# An antibody Fv against a Bacteroidota lipoprotein

We begin with an antibody Fv that sits against a lipoprotein from Bacteroidota, using all three heavy-chain binding loops and two from the light chain. Every structure and outcome we discuss is a computational estimate, and none has been measured.

Here is the target: MNNINKTIMFFLSFVLFSCNENLSLNEKDVIKYDYLKPFLISNKTDFEGKHNIDTEDFEFSYEVVNTKRVLNEIDEKAKRESWHKRNLNTNTISYSKEIEIFKSELSLVVVNIKILENDNRIYFEIK

And here is the starting design: VH: QVQLKESGPGLVAPSQSLSITCTVSGLSILFVSFNWVRQPPGKGLEWLGMIVRVGITVYNSTLKSRLSISKDNSKSQIFLKMNSLQTIDDARYYCVRLIMSPPKYSYWGQGTLVTVSA VL: QAVVTQESALTTSPGETVTLTCRSSTGAVTDGNKANWVQEKPDHLFTGLIGATSNRFPGVPARFSGSLIGDKAALTITGAQTEDEAIYFCALRINKLVVFGGGTKLTVL

This is the structural model for those sequences.
Amino acid sequence: MNNINKTIMFFLSFVLFSCNENLSLNEKDVIKYDYLKPFLISNKTDFEGKHNIDTEDFEFSYEVVNTKRVLNEIDEKAKRESWHKRNLNTNTISYSKEIEIFKSELSLVVVNIKILENDNRIYFEIK
Amino acid sequence: QVQLKESGPGLVAPSQSLSITCTVSGLSILFVSFNWVRQPPGKGLEWLGMIVRVGITVYNSTLKSRLSISKDNSKSQIFLKMNSLQTIDDARYYCVRLIMSPPKYSYWGQGTLVTVSA
Amino acid sequence: QAVVTQESALTTSPGETVTLTCRSSTGAVTDGNKANWVQEKPDHLFTGLIGATSNRFPGVPARFSGSLIGDKAALTITGAQTEDEAIYFCALRINKLVVFGGGTKLTVL
């Protein structure tokens, strides 16, 4: 019950957009983005992802054994890669970084991490 | 300034394959999605398929078996391959950033004419 | 195999209001179909007008509006102008696919 409800809550932004505009993502689709490496830790299970075709945003989530330990690992890796951290609220952490996209042109990428109480699943929104 | 420029073979023999390259400038193809659309002479538009920013493809259901869309982020290029061409495939082929939801802009390439002749 | 149907041709006059429609073979058109309206002028000049049913793209004149009317998407030109003579395509997102209508040739006399 809790896992089903939490998964439904996470993907409400995709469910509210109808099936016409959503694509499922596999980890292979996300790992192509080298700058997301800090957020794709090795000891994870049950990767789920969705892409909104119309907004061009995507989201993913995965399960871990120890949420606190993994969040610290993510933070250490993100700092090494020069991501800026902001705590948006008690359950949401935001990382931002300017990424070179084309011949000295930079684009801002934002990764929002959401954690739910009593959940071993970490949720990521990529903007 | 965004520019989409298609480069294709012009003339293709029946039963052969079509390859078209779309070269993109002014936008990073790592961050946006692209579509292929064709217009047969004197006729309307037909959507062929798309490649979303993460590289997943979606194809027109009736053409899926003959289509392949791919991209090379490092070259800023998007590719269309279509197999087993026949004269019904005569058209101007467009690379399009097709936006279904404002306020982002749609951008159309100039199109490249493809003629299938014996 | 979804089919999107538009009027083949419509005629109007400067200053008149004209409405173009867009019907889907799969059922009533809804906001989930993200109805999109594109104008084609010679030679192969394509301009997006409306997306997400009713939202104008930046720079599009206010005389263009989009809506749902009954089962259909609709493009309304309030106070048509001579430069509005063009072919108008609608496009719908249906099961992740994009399906174009056959296009409506609008003549402004």

Numbering runs sequentially along each chain. Antibody residues are labelled heavy or light, and all others belong to the target.

In the first heavy loop, heavy Leu30 and Phe31 lie against the target's Tyr33, Tyr35 and Ile101. The second covers a largely hydrophobic patch that includes Leu23, Leu25, Ile53 and Phe58. The third offers positive charges to Glu56, while the light chain meets Asn20, Glu21 and Asp54. We compare each step with the current lead, which for now is this design.

## Step 1: light arginine 93 to lysine

Changing light arginine 93 to lysine is expected to hurt. The arginine, in the third light loop, forms a salt bridge with Asp54 and rests against Asn20, Glu21 and Ile53. Lysine pairs with both acids but loses Asn20 and Ile53, and light Lys34 gives up its bridge to Glu21. Charge alone seems insufficient, perhaps because arginine's broad, flat tip also supplies packing. We keep the arginine.

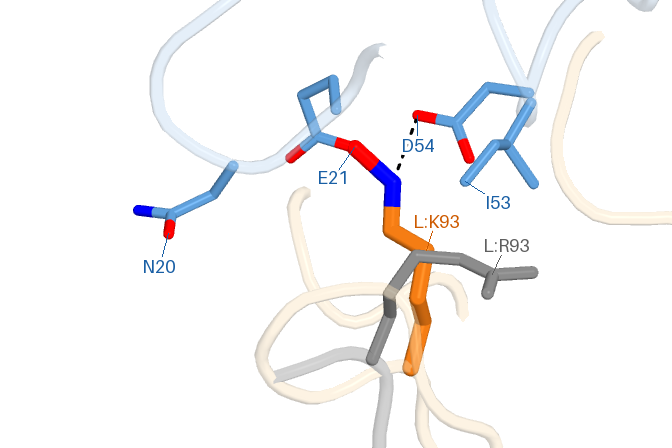
Light arginine 93 to lysine, with the old side chain gray, the new one orange, and target Asn20, Glu21, Ile53 and Asp54 blue. Here and below, any dashes link polar atoms that lie close in one sampled model; a bond that most other predictions lack is treated as absent in the text.

## Step 2: heavy methionine 100 to proline, light arginine 93 to lysine

With heavy methionine 100 to proline added to light arginine 93 to lysine, computed binding goes down relative to the current lead. Proline, in the third heavy loop, settles against Asp54, which methionine only grazes. The lysine, however, retains just the Asp54 salt bridge. Its lost packing may again be responsible, so we cannot judge proline separately. Neither replacement stays.

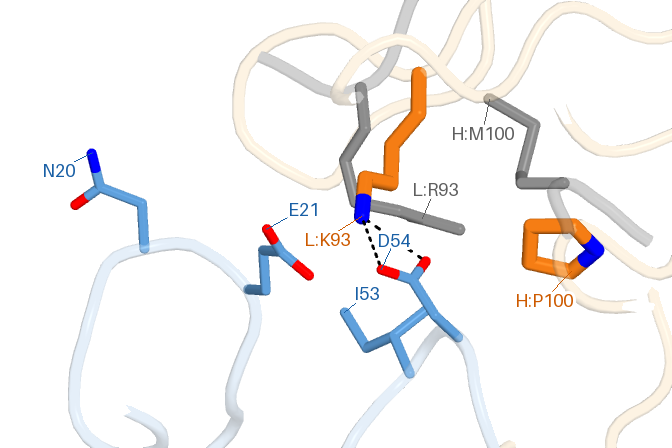
Light arginine 93 to lysine and heavy methionine 100 to proline, beside target Asn20, Glu21, Ile53 and Asp54.

## Step 3: heavy serine 33 to arginine, light asparagine 95 to leucine

Together, heavy serine 33 to arginine and light asparagine 95 to leucine are predicted to destabilize the complex. The arginine preserves serine's backbone hydrogen bond to Glu56, adds a salt bridge there and reaches Ile53. The leucine loses asparagine's backbone hydrogen bond to Asn20. That loss, or the cost of burying a bulky charge, may outweigh the gains, and we drop both.

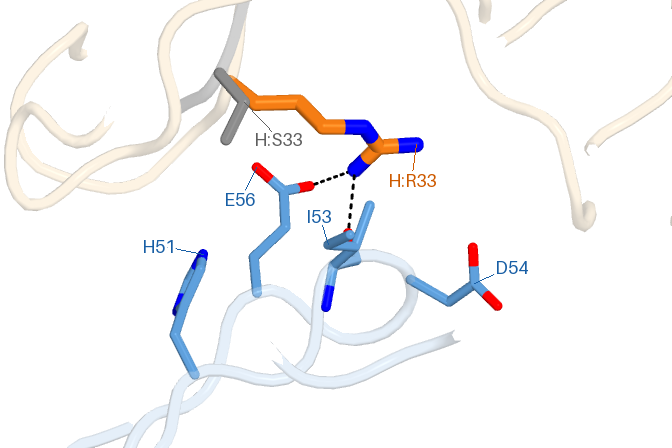
Heavy serine 33 to arginine, among target His51, Ile53, Asp54 and Glu56.

## Step 4: heavy isoleucine 56 to valine

Trimming heavy isoleucine 56 to valine leaves computed binding about level. From the second heavy loop, isoleucine touches Leu23, Leu25 and Asp29, whereas valine reaches only Leu23. The extra reach appears dispensable, but the current lead stands.

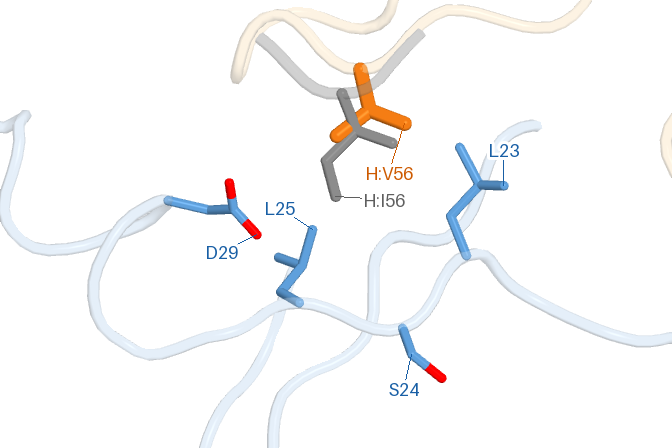
Heavy isoleucine 56 to valine, near target Leu23, Ser24, Leu25 and Asp29.

## Step 5: heavy valine 58 to tryptophan

Nearby, heavy valine 58 to tryptophan is expected to make little difference. The large ring keeps valine's contact with Leu23 and adds Ile53, while light-chain links to Glu21 and Asn22 disappear. There seems to be room for bulk without a net reward, so valine remains.

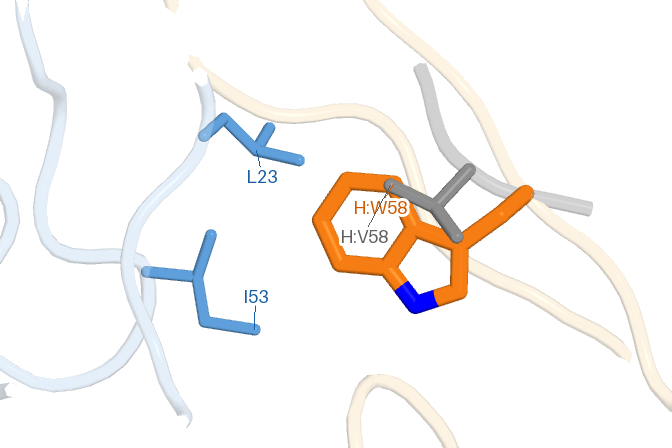
Heavy valine 58 to tryptophan, with target Leu23 and Ile53.

## Step 6: heavy lysine 104 to threonine

When we change heavy lysine 104 to threonine, predicted affinity hardly moves. The lysine, in the third heavy loop, bonds to the backbone of Thr55 and pairs with Glu56; threonine makes no lasting contact. Such polar links may earn little more than they cost in displaced water. The current lead is unchanged.

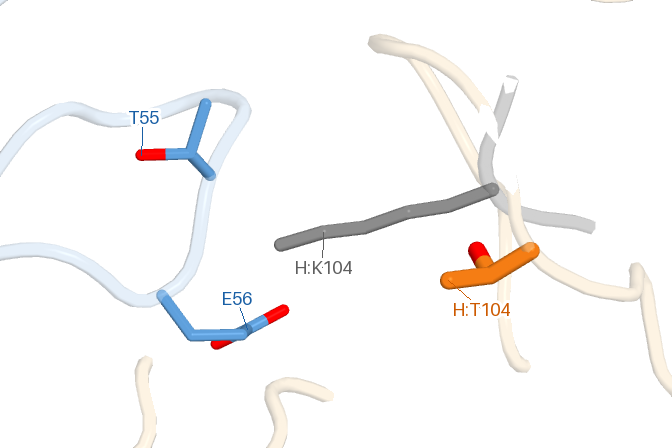
Heavy lysine 104 to threonine, beside target Thr55 and Glu56.

## Step 7: heavy leucine 30 to isoleucine, heavy arginine 97 to glutamate

Combining heavy leucine 30 to isoleucine with heavy arginine 97 to glutamate is predicted to be roughly neutral. Isoleucine keeps leucine's packing and backbone bond with Tyr33 and adds contact with Lys32. Glutamate abandons arginine's salt bridge to Glu56. Once more a bridge to that acid looks expendable, although the two replacements could offset each other. We adopt neither.

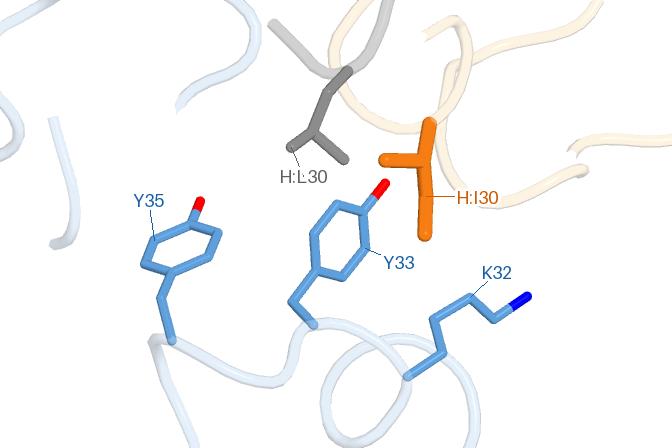
Heavy leucine 30 to isoleucine, near target Lys32, Tyr33 and Tyr35.

## Step 8: heavy isoleucine 56 to asparagine, heavy valine 58 to alanine

Heavy isoleucine 56 to asparagine with heavy valine 58 to alanine is expected to reduce affinity. Both original side chains cover Leu23. Asparagine merely brushes Leu23 and Leu25, and alanine falls out of contact. Since valine and tryptophan, respectively, are tolerated at these positions, the likely requirement is some hydrophobic cover for Leu23. We set this pair aside.

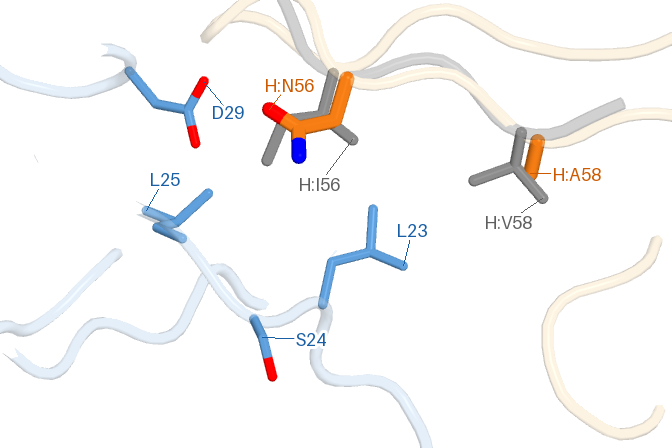
Heavy isoleucine 56 to asparagine and heavy valine 58 to alanine, with target Leu23, Ser24, Leu25 and Asp29.

## Step 9: heavy valine 54 to phenylalanine

Changing heavy valine 54 to phenylalanine is expected to enhance affinity. Valine, in the second heavy loop, sits among Leu25, Asp29, Tyr33 and Phe58. Phenylalanine keeps those neighbours and reaches His51, while its backbone hydrogen bond moves from Tyr33 to Lys32. The ring probably fills this aromatic-lined pocket more completely. This design becomes the current lead.

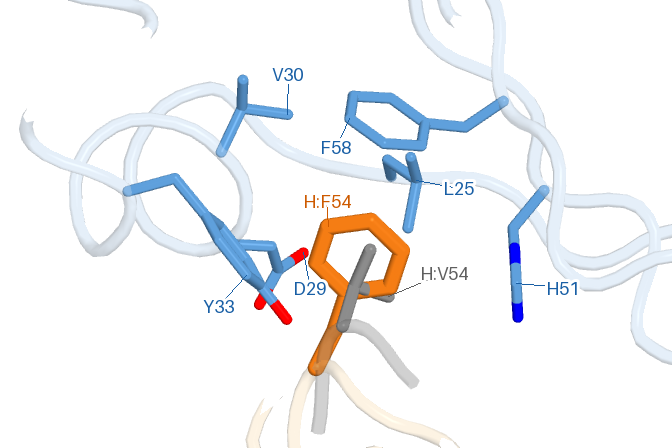
Heavy valine 54 to phenylalanine, among target Leu25, Asp29, Val30, Tyr33, His51 and Phe58.

## Step 10: heavy valine 52 to asparagine, light arginine 93 to lysine

For heavy valine 52 to asparagine plus light arginine 93 to lysine, computed binding goes down. Asparagine trades valine's packing against Leu23, His51 and Ile53 for a hydrogen bond to His51. Lysine holds Asp54 but loses Asn20 and Ile53, and the antibody shifts on the target. Both replacements withdraw from Ile53, a plausible cost, and we discard them.

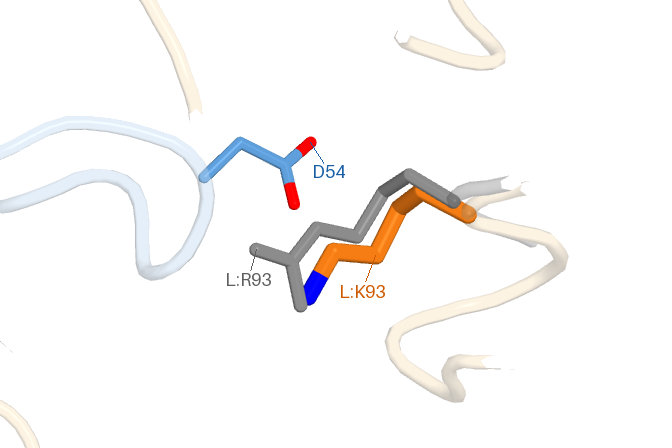
Light arginine 93 to lysine beside target Asp54, with the old binder superimposed on the new pose.

## Step 11: heavy glycine 26 to alanine, light arginine 93 to asparagine

Pairing heavy glycine 26 to alanine with light arginine 93 to asparagine is expected to hurt. Alanine, like glycine, only skims Phe102 from the first heavy loop. Asparagine bonds to Glu21 but gives up the Asp54 salt bridge and the packing against Asn20 and Ile53, making it the likelier cause. Neither is carried forward.

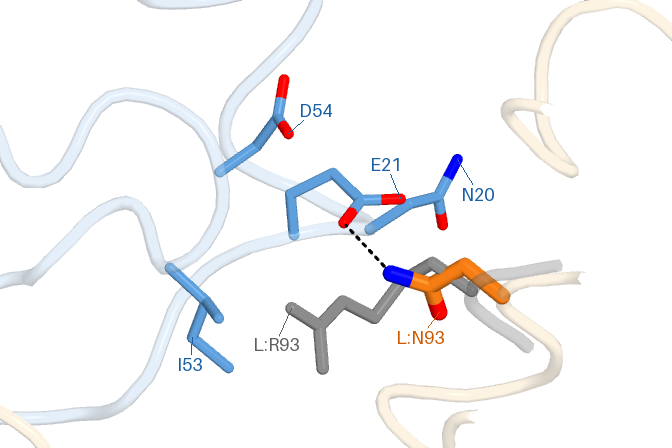
Light arginine 93 to asparagine, with target Asn20, Glu21, Ile53 and Asp54.

## Step 12: heavy leucine 30 to lysine, light asparagine 33 to glutamine

Together, heavy leucine 30 to lysine and light asparagine 33 to glutamine are predicted to stabilize the complex. Lysine holds Tyr33 just as leucine does, and glutamine, like asparagine, scarcely meets Asn20. Other heavy residues gain contacts with Phe102 and Lys103, but these also appear in steps 5 and 7 without benefit, so the contacts do not explain this result. Both replacements join the current lead.

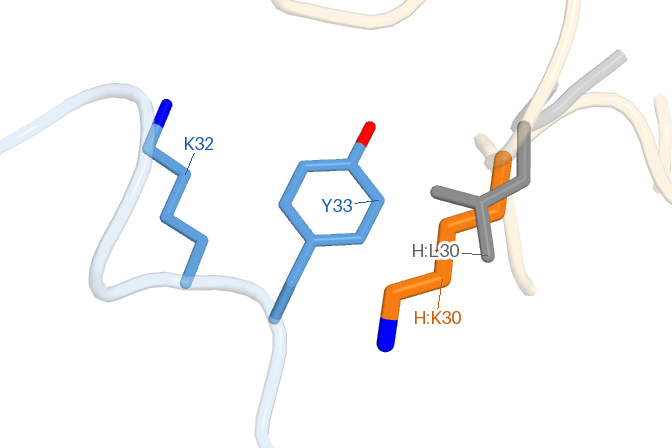
Heavy leucine 30 to lysine, beside target Lys32 and Tyr33.

## Step 13: heavy phenylalanine 31 to tyrosine, heavy serine 101 to valine

With heavy phenylalanine 31 to tyrosine and heavy serine 101 to valine, computed binding goes up. Tyrosine retains the ring's contacts with Tyr33, Tyr35 and Ile101 and extends to Ile99. Valine, in the third heavy loop, rests against Asp54, which serine barely reaches. Closer packing at either site could account for the gain, and we carry both forward.

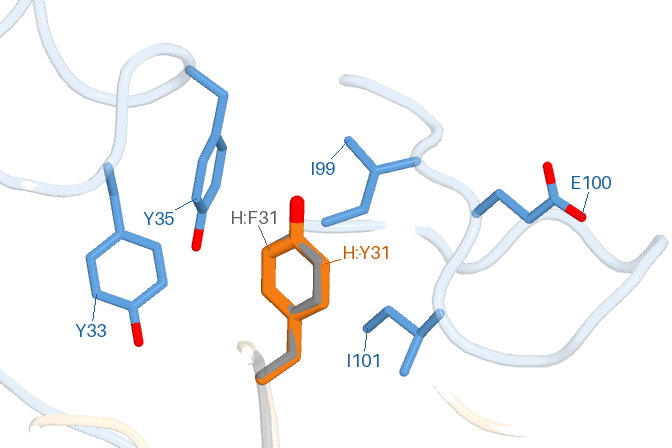
Heavy phenylalanine 31 to tyrosine, among target Tyr33, Tyr35, Ile99, Glu100 and Ile101.

## Step 14: heavy glycine 26 to serine

Changing heavy glycine 26 to serine leaves predicted affinity about the same. Serine keeps glycine's backbone hydrogen bond with Lys103 and adds some packing there, while heavy Phe54 loses its bond to Lys32. A small side chain seems tolerated without advantage, so glycine stays.

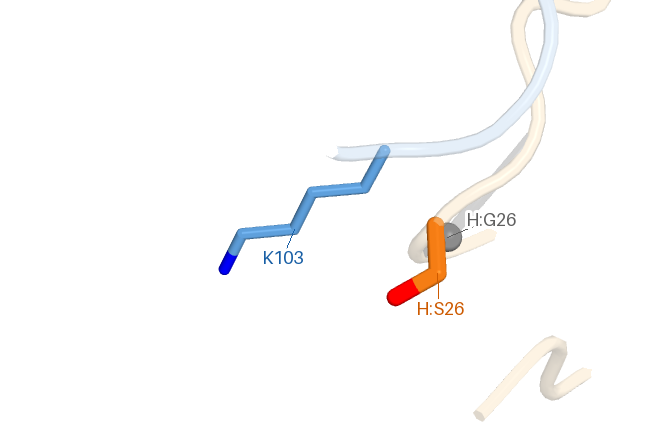
Heavy glycine 26 to serine, next to target Lys103.

## The resulting design

Our best design is the one from step 13. It carries heavy leucine 30 to lysine, phenylalanine 31 to tyrosine, valine 54 to phenylalanine and serine 101 to valine, along with light asparagine 33 to glutamine. It is predicted to bind far better than the start, and its interface is modelled with confidence.

Here is its sequence: VH: QVQLKESGPGLVAPSQSLSITCTVSGLSIKYVSFNWVRQPPGKGLEWLGMIVRFGITVYNSTLKSRLSISKDNSKSQIFLKMNSLQTIDDARYYCVRLIMVPPKYSYWGQGTLVTVSA VL: QAVVTQESALTTSPGETVTLTCRSSTGAVTDGQKANWVQEKPDHLFTGLIGATSNRFPGVPARFSGSLIGDKAALTITGAQTEDEAIYFCALRINKLVVFGGGTKLTVL

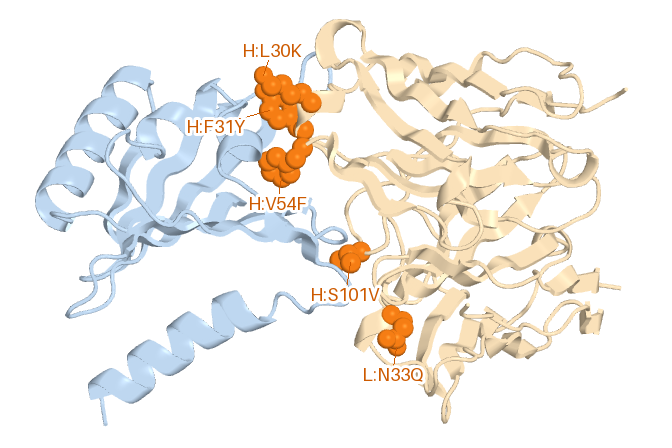
The whole final complex, with the target pale blue, the binder pale orange, and side chains that differ from the start as orange spheres.

## What this target wants from a binder

The predictions favor a well-filled hydrophobic centre: an aromatic ring at heavy 54 among Tyr33, His51 and Phe58, and nonpolar side chains at heavy 52, 56 and 58 around Leu23. They favor arginine at light 93, where it both pairs with Asp54 and lies against Ile53. They also favor heavy Tyr31 with heavy Val101, and heavy Lys30 with light Gln33, though only as pairs.

They argue against lysine or asparagine at light 93 and, on the evidence of paired replacements, against polar or very small side chains over Leu23. Extra charge around Glu56 shows no predicted benefit: removing one salt bridge changes little, and the pair that adds one fares worse. On this surface, the predictions reward side chains that fit more reliably than they reward added salt bridges.